Mutating a minibinder against a DUF669 domain-containing protein

The target is a DUF669 domain-containing protein: MSNVFAKFDKEFDVKGLREDLKNISTGDTEYKEVPLGTYEVKIEKLELAESKSGKPMVSCWMRILEGEYKNSILFMNQVIHTPYGLHMANEFLRSLESCIEVEFESFTQYHNMLLNIHEAIDETYEYAVEYGETKKGFKTFKIVEVFEVE

The starting minibinder, our first template: SEEEVEEIKKELFKIFLEADSPEDLEKRFIRFLSDDEDEDGKQMSMSGANVAYNIYKVLAKLFDKFKEFRKYLKKLQ

Predicted structure:
Amino acid sequence: MSNVFAKFDKEFDVKGLREDLKNISTGDTEYKEVPLGTYEVKIEKLELAESKSGKPMVSCWMRILEGEYKNSILFMNQVIHTPYGLHMANEFLRSLESCIEVEFESFTQYHNMLLNIHEAIDETYEYAVEYGETKKGFKTFKIVEVFEVE
Amino acid sequence: SEEEVEEIKKELFKIFLEADSPEDLEKRFIRFLSDDEDEDGKQMSMSGANVAYNIYKVLAKLFDKFKEFRKYLKKLQ
């Protein structure tokens, strides 16, 4: 096994690894609070995923396009195994103006619907999203304006 | 905070070592970010989520580069 480490040095981009590790330990992980407010965003991810507790969840990543917090992401995680959660997800999806009918028939159908919605809006629309919170402290996201991308 | 960032690093490195594929790594990352915390009711801050994302991006890049090395390390455990 004495040759294993020399083999690793040849097989891996050691210089690239050292640079990537430096980025993990430096300013690229700088803590910057994203306050509540209205942001111009594009949707980079929209899919059905599994939460920590094993529940079906809409995962939506909204990249901020302008201003002080440009390039930060607003992460929306909305479980849909309850009527309230599903209602909230449906209202958000309907506000995206994808022209795709938002409905729930099954989780398999909903997953495919999310992929279709994302495809329809990707590189076509940008949004003004109001990032807020409920009285109990839960994060909220409300699409307040839709912009067509040139 | 530095304490939040260190905890995030520990959890993401654990996820990196445990994942079976780049797709599995992403699924575990999304699960890590979820806000349905059942234990203490606390949610990750939006700033903490962005730090986690930046670390995840680097780890995802390394995941492909070190597939054989990670396979070797898993056998030693």

All structures here are computer models, and every effect on binding is predicted from them rather than measured.

We begin with the binder mutations F13L/D36E/V58F/F66K. Loop residue Asp36 hydrogen-bonds to target Ser53, Val58 in helix 3 rests on target Asp20 and Ile24, and neither phenylalanine has a steady contact. Is this variant likely to gain or lose affinity?

Result: Likely neither; predicted affinity holds, and the template stays. Glu36 adds hydrogen bonds around target Ser51 and Lys52, and Phe58 reaches target Leu17. Binder Ser47 loses hydrogen bonds, however, perhaps cancelling the gains.

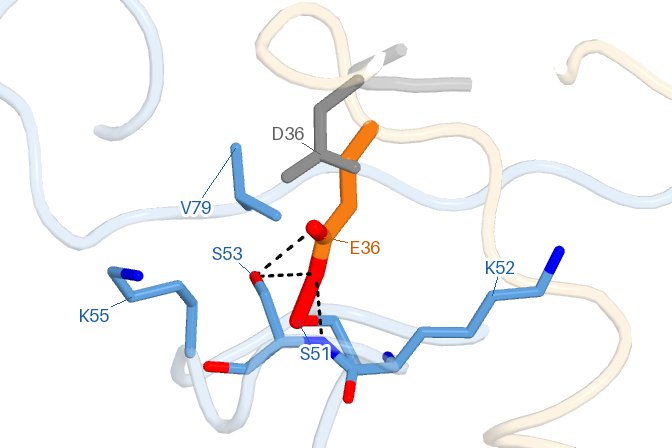
D36E beside target Ser51, Lys52 and Ser53, with the old side chain gray, the new one orange and target residues blue. Each close-up shows one of several predicted models, with close polar atoms joined by dashes; the description keeps to bonds found in a majority of the models.

In helix 2, binder Arg31 forms a salt bridge with target Glu50, and Leu33 lies against target Phe75. In helix 3, Met46 nestles among target Val34, Leu74, Phe75, Tyr131, Lys139 and Phe141. Would R31S/L33S/M46F be a step backward?

Result: Yes, predicted binding worsens sharply. The binder shifts, the serines only graze the target, and Phe46 finds no steady partner. Serine is probably too short, and a rigid ring may not fit where flexible methionine does.

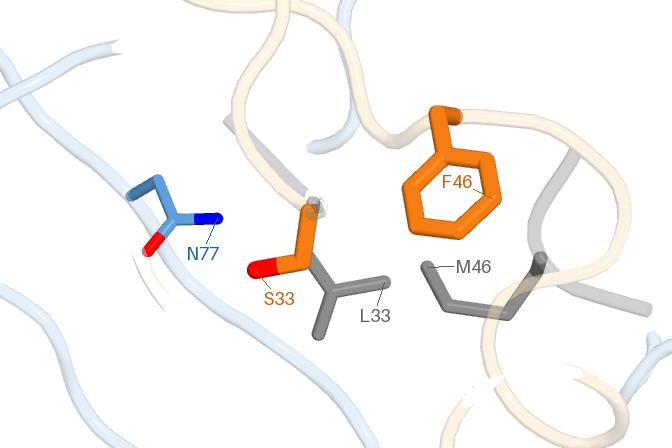
M46F and L33S with target Asn77, the old binder overlaid on the new pose.

Take I30V/E37D/S47D. Binder Ile30 leans on target Lys45 and Trp61, Glu37 has no lasting contact, and Ser47 hydrogen-bonds to the target backbone from Lys32 to Val34. Is binding stronger or weaker?

Result: Weaker, by prediction. The shorter Val30 only skims the surface, and Asp47 trades those hydrogen bonds for a negative charge beside target Glu33, which probably repels it.

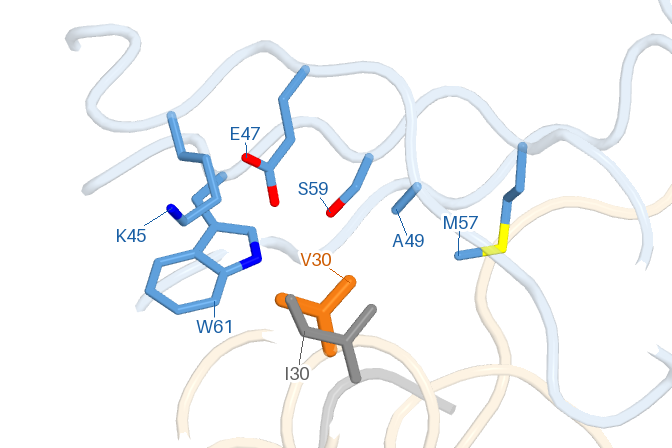
I30V among target Lys45, Met57 and Trp61.

Binder Glu4 in helix 1 hydrogen-bonds to target Tyr31, while in helix 3 Ala49 touches target Phe75 and Lys65 pairs with target Asp20. Does E4D/A49I/K65W compromise binding?

Result: Yes, modelled binding is compromised. Ile49 still meets target Phe75 and Trp65 settles on target Phe12 and Leu17, but the binder moves. The new packing apparently cannot repay the lost hydrogen bond and salt bridge.

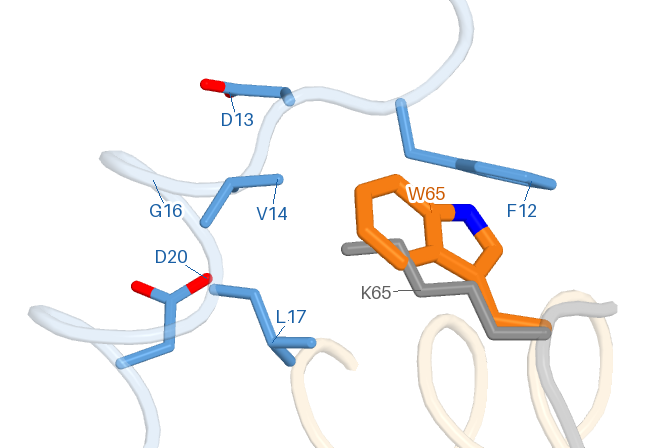
K65W near target Phe12, Leu17 and Asp20.

Consider L33N/S34L/L62W. Besides binder Leu33 on target Phe75, it replaces Leu62, which touches target Leu17, and loop residue Ser34, which hydrogen-bonds to the backbone of target Lys52. How does it look for binding?

Result: Very poor; computed binding deteriorates greatly. Trp62 gains a hydrogen bond to target Asp20, but polar Asn33 hardly reaches target Phe75. Leu34 meets target Met57 and Asn77 without serine's hydrogen bond. The losses at 33 and 34 plausibly dominate.

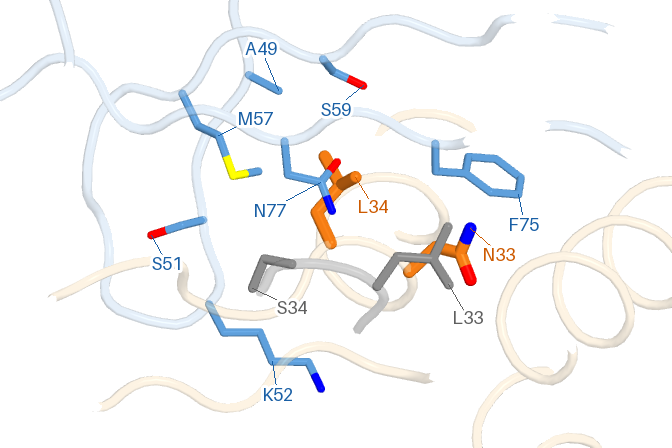
S34L and L33N with target Lys52, Met57, Phe75 and Asn77.

Binder Glu26 forms a salt bridge with target Lys45, Glu37 is unengaged, and Tyr53 lies against target Trp61, Ile73 and Phe75 while hydrogen-bonding to target Arg63. Should E26D/E37D/Y53L gain or lose affinity?

Result: It is expected to lose affinity. Leu53 keeps the hydrophobic neighbors but has no hydroxyl for Arg63. Asp26 loses the salt bridge and sits near the like charge of target Glu47. Either polar loss could matter.

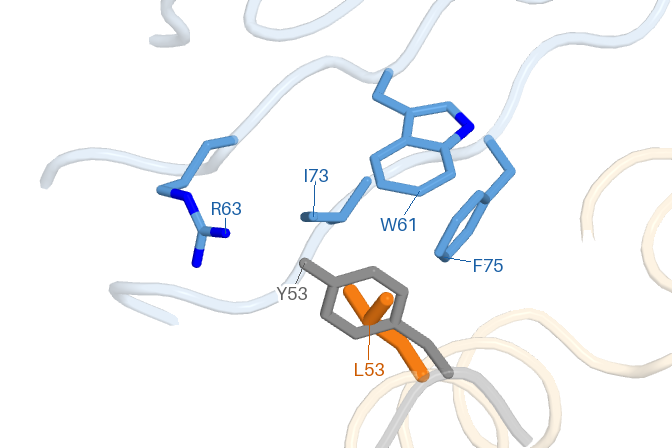
Y53L against target Trp61, Arg63, Ile73 and Phe75.

Now V5I/S45T/G48E/F69L. Binder Val5 has no steady partner, Ser45 and Gly48 brush target Tyr31, and Phe69, late in helix 3, meets target Phe8 and Phe12. Would this set the binder back?

Result: No, it is a predicted step forward, and this variant becomes the template. Glu48 still only brushes Tyr31, while Ile5, Thr45 and Leu69 hold no steady contact. The contacts do not explain the gain.

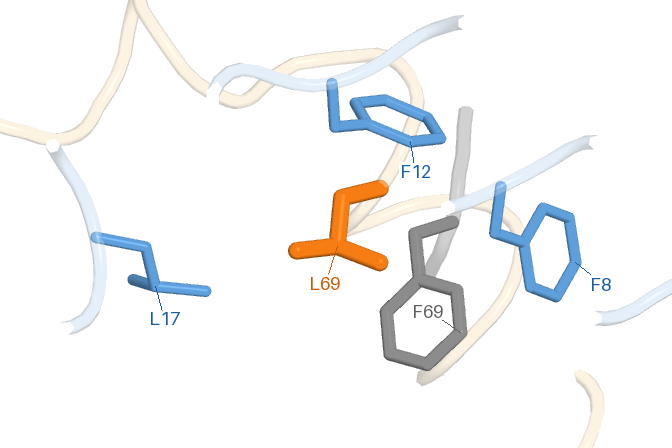
F69L with target Phe8, Phe12 and Leu17.

R31S/L33F/A49R alters binder Arg31, paired with target Glu50, along with Leu33 and Ala49, both on target Phe75. Which word fits its binding, stronger or weaker?

Result: Weaker in the model. Ser31 swaps the salt bridge for a hydrogen bond to the Glu50 backbone, Phe33 slips off Phe75, and Arg49 lies against that ring. Binder Asp35 also loses its salt bridge to target Lys139, so lost charge pairing may contribute.

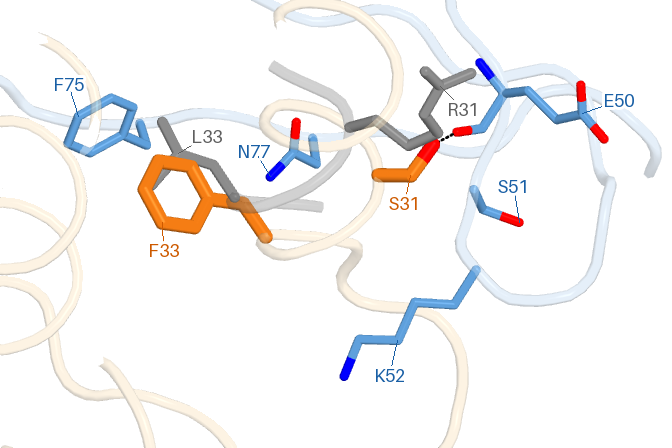
R31S and L33F with target Glu50, Phe75 and Asn77.

Binder Met44 hydrogen-bonds through its backbone to target Lys139, Ser47 holds the target backbone around Glu33, Tyr53 covers the patch around target Trp61, and Leu62 now lacks a steady contact. Does M44W/S47A/Y53D/L62H harm binding?

Result: Yes, predicted binding suffers. Trp44 keeps the backbone bond and His62 bonds to target Asp20, but Ala47 lacks serine's hydroxyl and Asp53 retains only target Phe75. A small charged residue probably suits that largely hydrophobic patch badly.

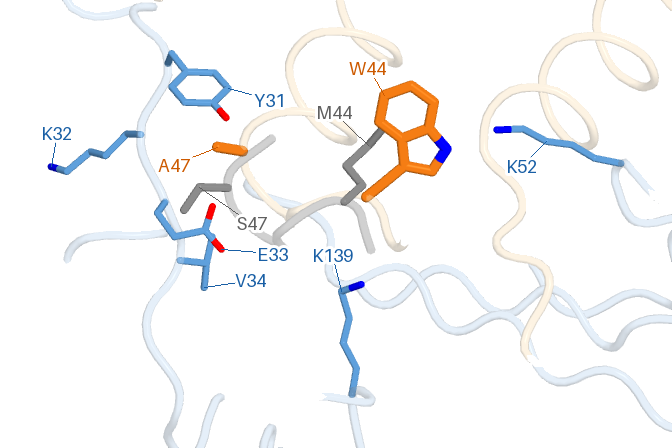
S47A and M44W with target Tyr31, Glu33 and Lys139.

Binder Asn50, in helix 3, sits against target Ser72 and hydrogen-bonds to the backbone of target Ile73. Ser34 bonds to target Lys52, Ala49 touches target Phe75, and Ile55 grazes target Ile24. What is the outlook for S34E/A49G/N50E/I55V?

Result: Very poor; predicted binding falls steeply. The binder cannot be placed reliably, so its new contacts are unknown. Replacing small hydrogen-bonding residues with longer, charged ones is a possible cause, and glycine may loosen the helix.

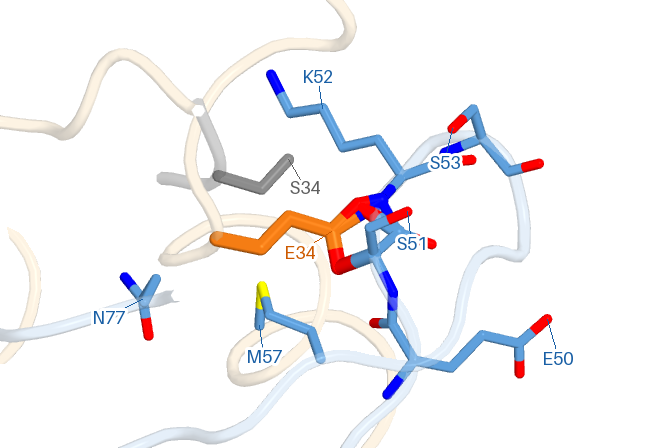
S34E with target Ser51, Lys52 and Met57.

In this template, binder Glu26 pairs with target Lys45, Phe66 touches target Leu17, and Leu69 has no regular partner. Is E26P/F66L/L69Y likely to raise or lower affinity?

Result: It lowers predicted affinity. None of the new residues holds a steady contact, and binder Ile30 comes off target Trp61. Proline removes the salt bridge and may also disturb helix 2.

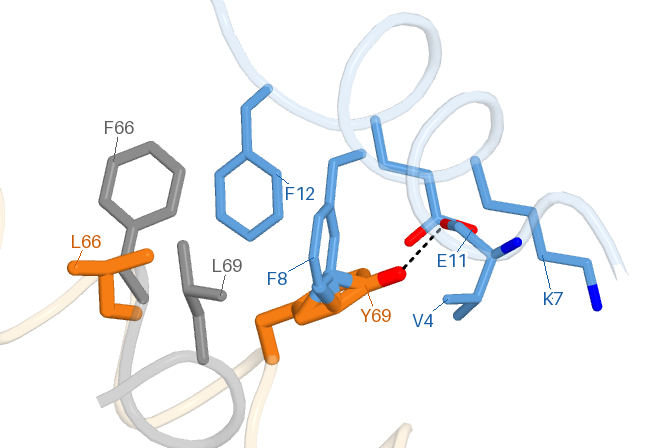
F66L and L69Y with target Phe8, Glu11 and Phe12, the old binder overlaid on the new pose.

Binder Glu37 has no steady partner, Met44 offers its backbone to target Lys139, and Ala49 rests on target Phe75. Would E37K/M44R/A49E be a step backward?

Result: Yes, computed binding worsens. Lys37 stays unengaged, Arg44 keeps the backbone bond and Glu49 still meets Phe75, so the contacts explain little. A carboxylate beside an aromatic ring may be costly to strip of water.

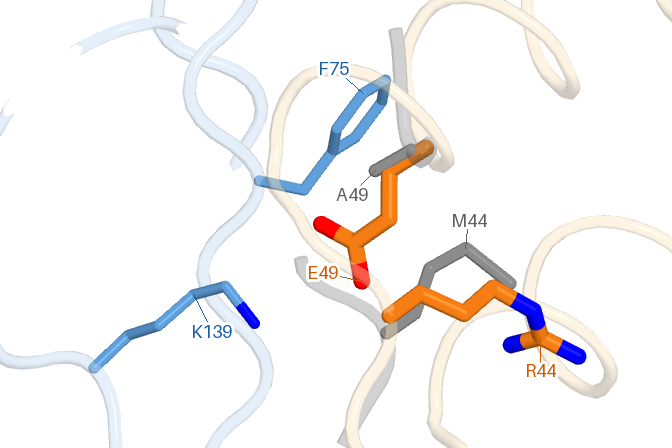
A49E and M44R with target Phe75 and Lys139.

Turn to L33F/S47N/L59Y/L69M. Binder Leu33 contacts target Phe75 and Asn77, Ser47 bonds to the backbone around target Glu33, and Leu59 and Leu69 make no lasting contact. Stronger binding, or weaker?

Result: Much weaker, the model predicts. Phe33 lies on target Trp61 and Phe75, and Met69 reaches target Phe12, but Asn47 scarcely meets Glu33. The binder shifts, and its Asp35 and Asp36 lose polar contacts, suggesting that the bulkier residues do not fit the earlier arrangement.

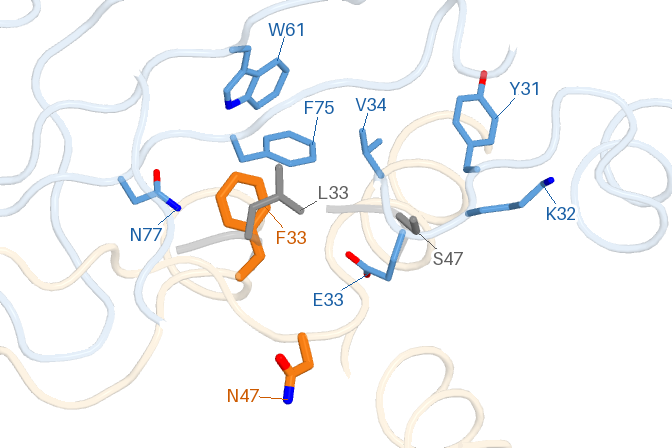
L33F and S47N with target Glu33, Trp61 and Phe75.

R31L/E37L/N50G/L59F replaces binder Arg31, the partner of target Glu50, and Asn50, bonded to target Ile73, plus the unengaged Glu37 and Leu59. Does it compromise binding?

Result: Yes, severely, according to the prediction. No trustworthy bound arrangement emerges. Leucine cannot form the salt bridge, nor glycine the side-chain hydrogen bond, and either loss might be responsible.

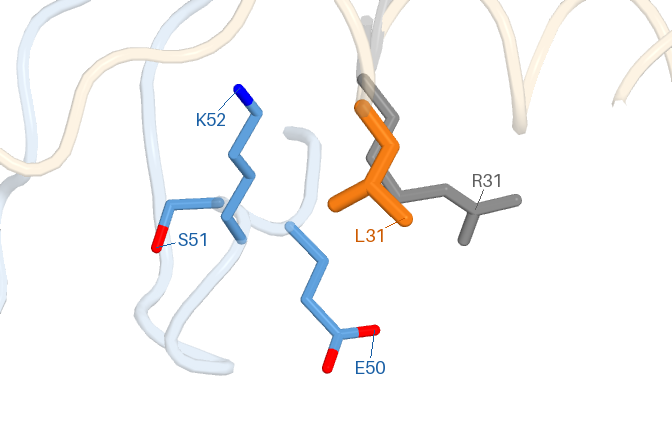
R31L with target Glu50, Ser51 and Lys52.

Binder Gln43, in the loop, lies on target Phe138, Asn50 bonds to the target Ile73 backbone, and Glu68 has no steady contact. How does Q43D/N50D/E68L look?

Result: Very poor; expected binding drops sharply, and the binder's position is uncertain. Aspartate resembles asparagine in shape, but its side chain cannot donate a hydrogen bond. Glutamate, glycine and aspartate at 50 all accompany this outcome, which implicates the amide, although no variant isolates it.

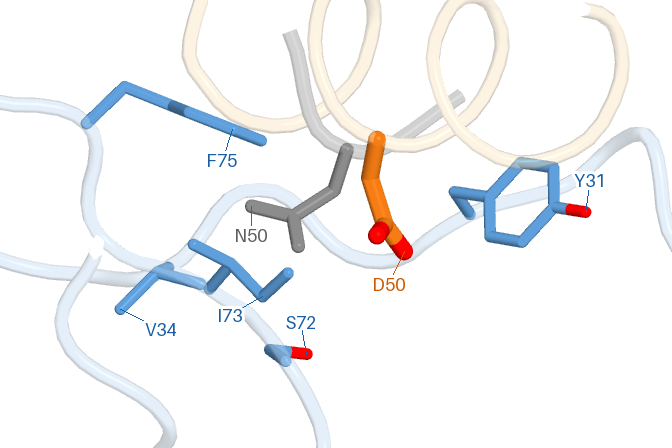
N50D with target Ser72, Ile73 and Phe75.

Binder Ser47 touches target Tyr31 and bonds to the neighboring target backbone, Ala49 sits on target Phe75, and Tyr72 has no steady partner in this template. Is S47G/A49M/Y72F likely to gain or lose affinity?

Result: It is predicted to gain affinity, and becomes the template. Gly47 bonds through its backbone to target Glu33, Met49 spans target Phe75 and Lys139, and Phe72 grazes target Glu11. Binder Thr45 gains a hydrogen bond to target Tyr31, and Val51 reaches target Thr29. Glycine may allow a close approach while methionine fills space, but their contributions cannot be separated.

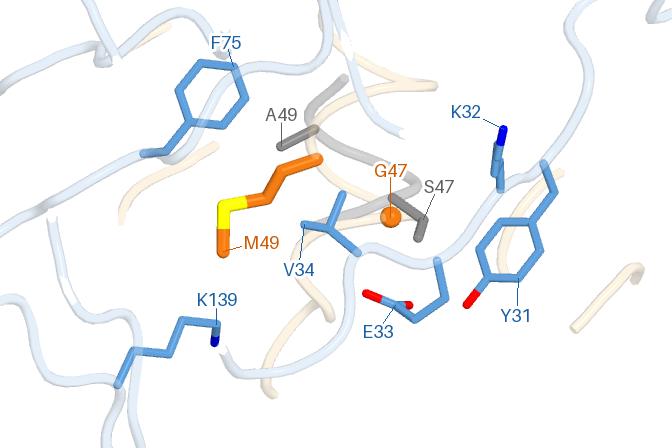
S47G and A49M with target Tyr31, Glu33, Phe75 and Lys139.

The best design carries V5I/S45T/G48E/F69L and S47G/A49M/Y72F, and is predicted to bind far better than the start: SEEEIEEIKKELFKIFLEADSPEDLEKRFIRFLSDDEDEDGKQMTMGEMNVAYNIYKVLAKLFDKFKELRKFLKKLQ

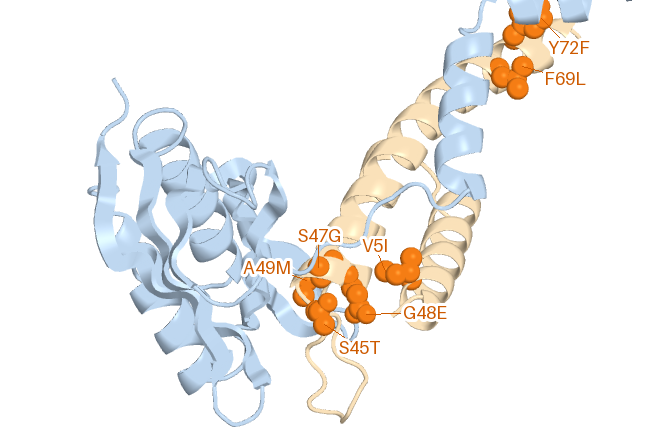
The whole final complex, with the target pale blue, the binder pale orange and side chains that differ from the start as orange spheres.

So what does this target want? Because the mutations come in groups, preferences at single positions are inferences. The predictions favor hydrophobic cover around target Trp61 and Phe75, supplied by binder Phe29, Ile30, Leu33, Met46, Met49 and Tyr53, whose hydroxyl also reaches target Arg63. At binder position 49, a flexible, uncharged, unbranched side chain appears to fit best.

They also favor precise polar contacts: binder Asn50 and Ser34 bonded to the target backbone, and salt bridges from binder Glu26 to target Lys45, Arg31 to target Glu50, and Lys61 and Lys65 to target Asp20. Binder position 47 does well with glycine or serine, whereas alanine, asparagine and aspartate appear only in variants predicted to be weaker.

The predictions disfavor replacing binder Asn50 or Leu33, exchanging Met46 for a ring, breaking those salt bridges, and placing charge at binder positions 47, 49 or 53. Extra bulk farther along helix 3 can add contacts, but in these models it does not make up for such losses.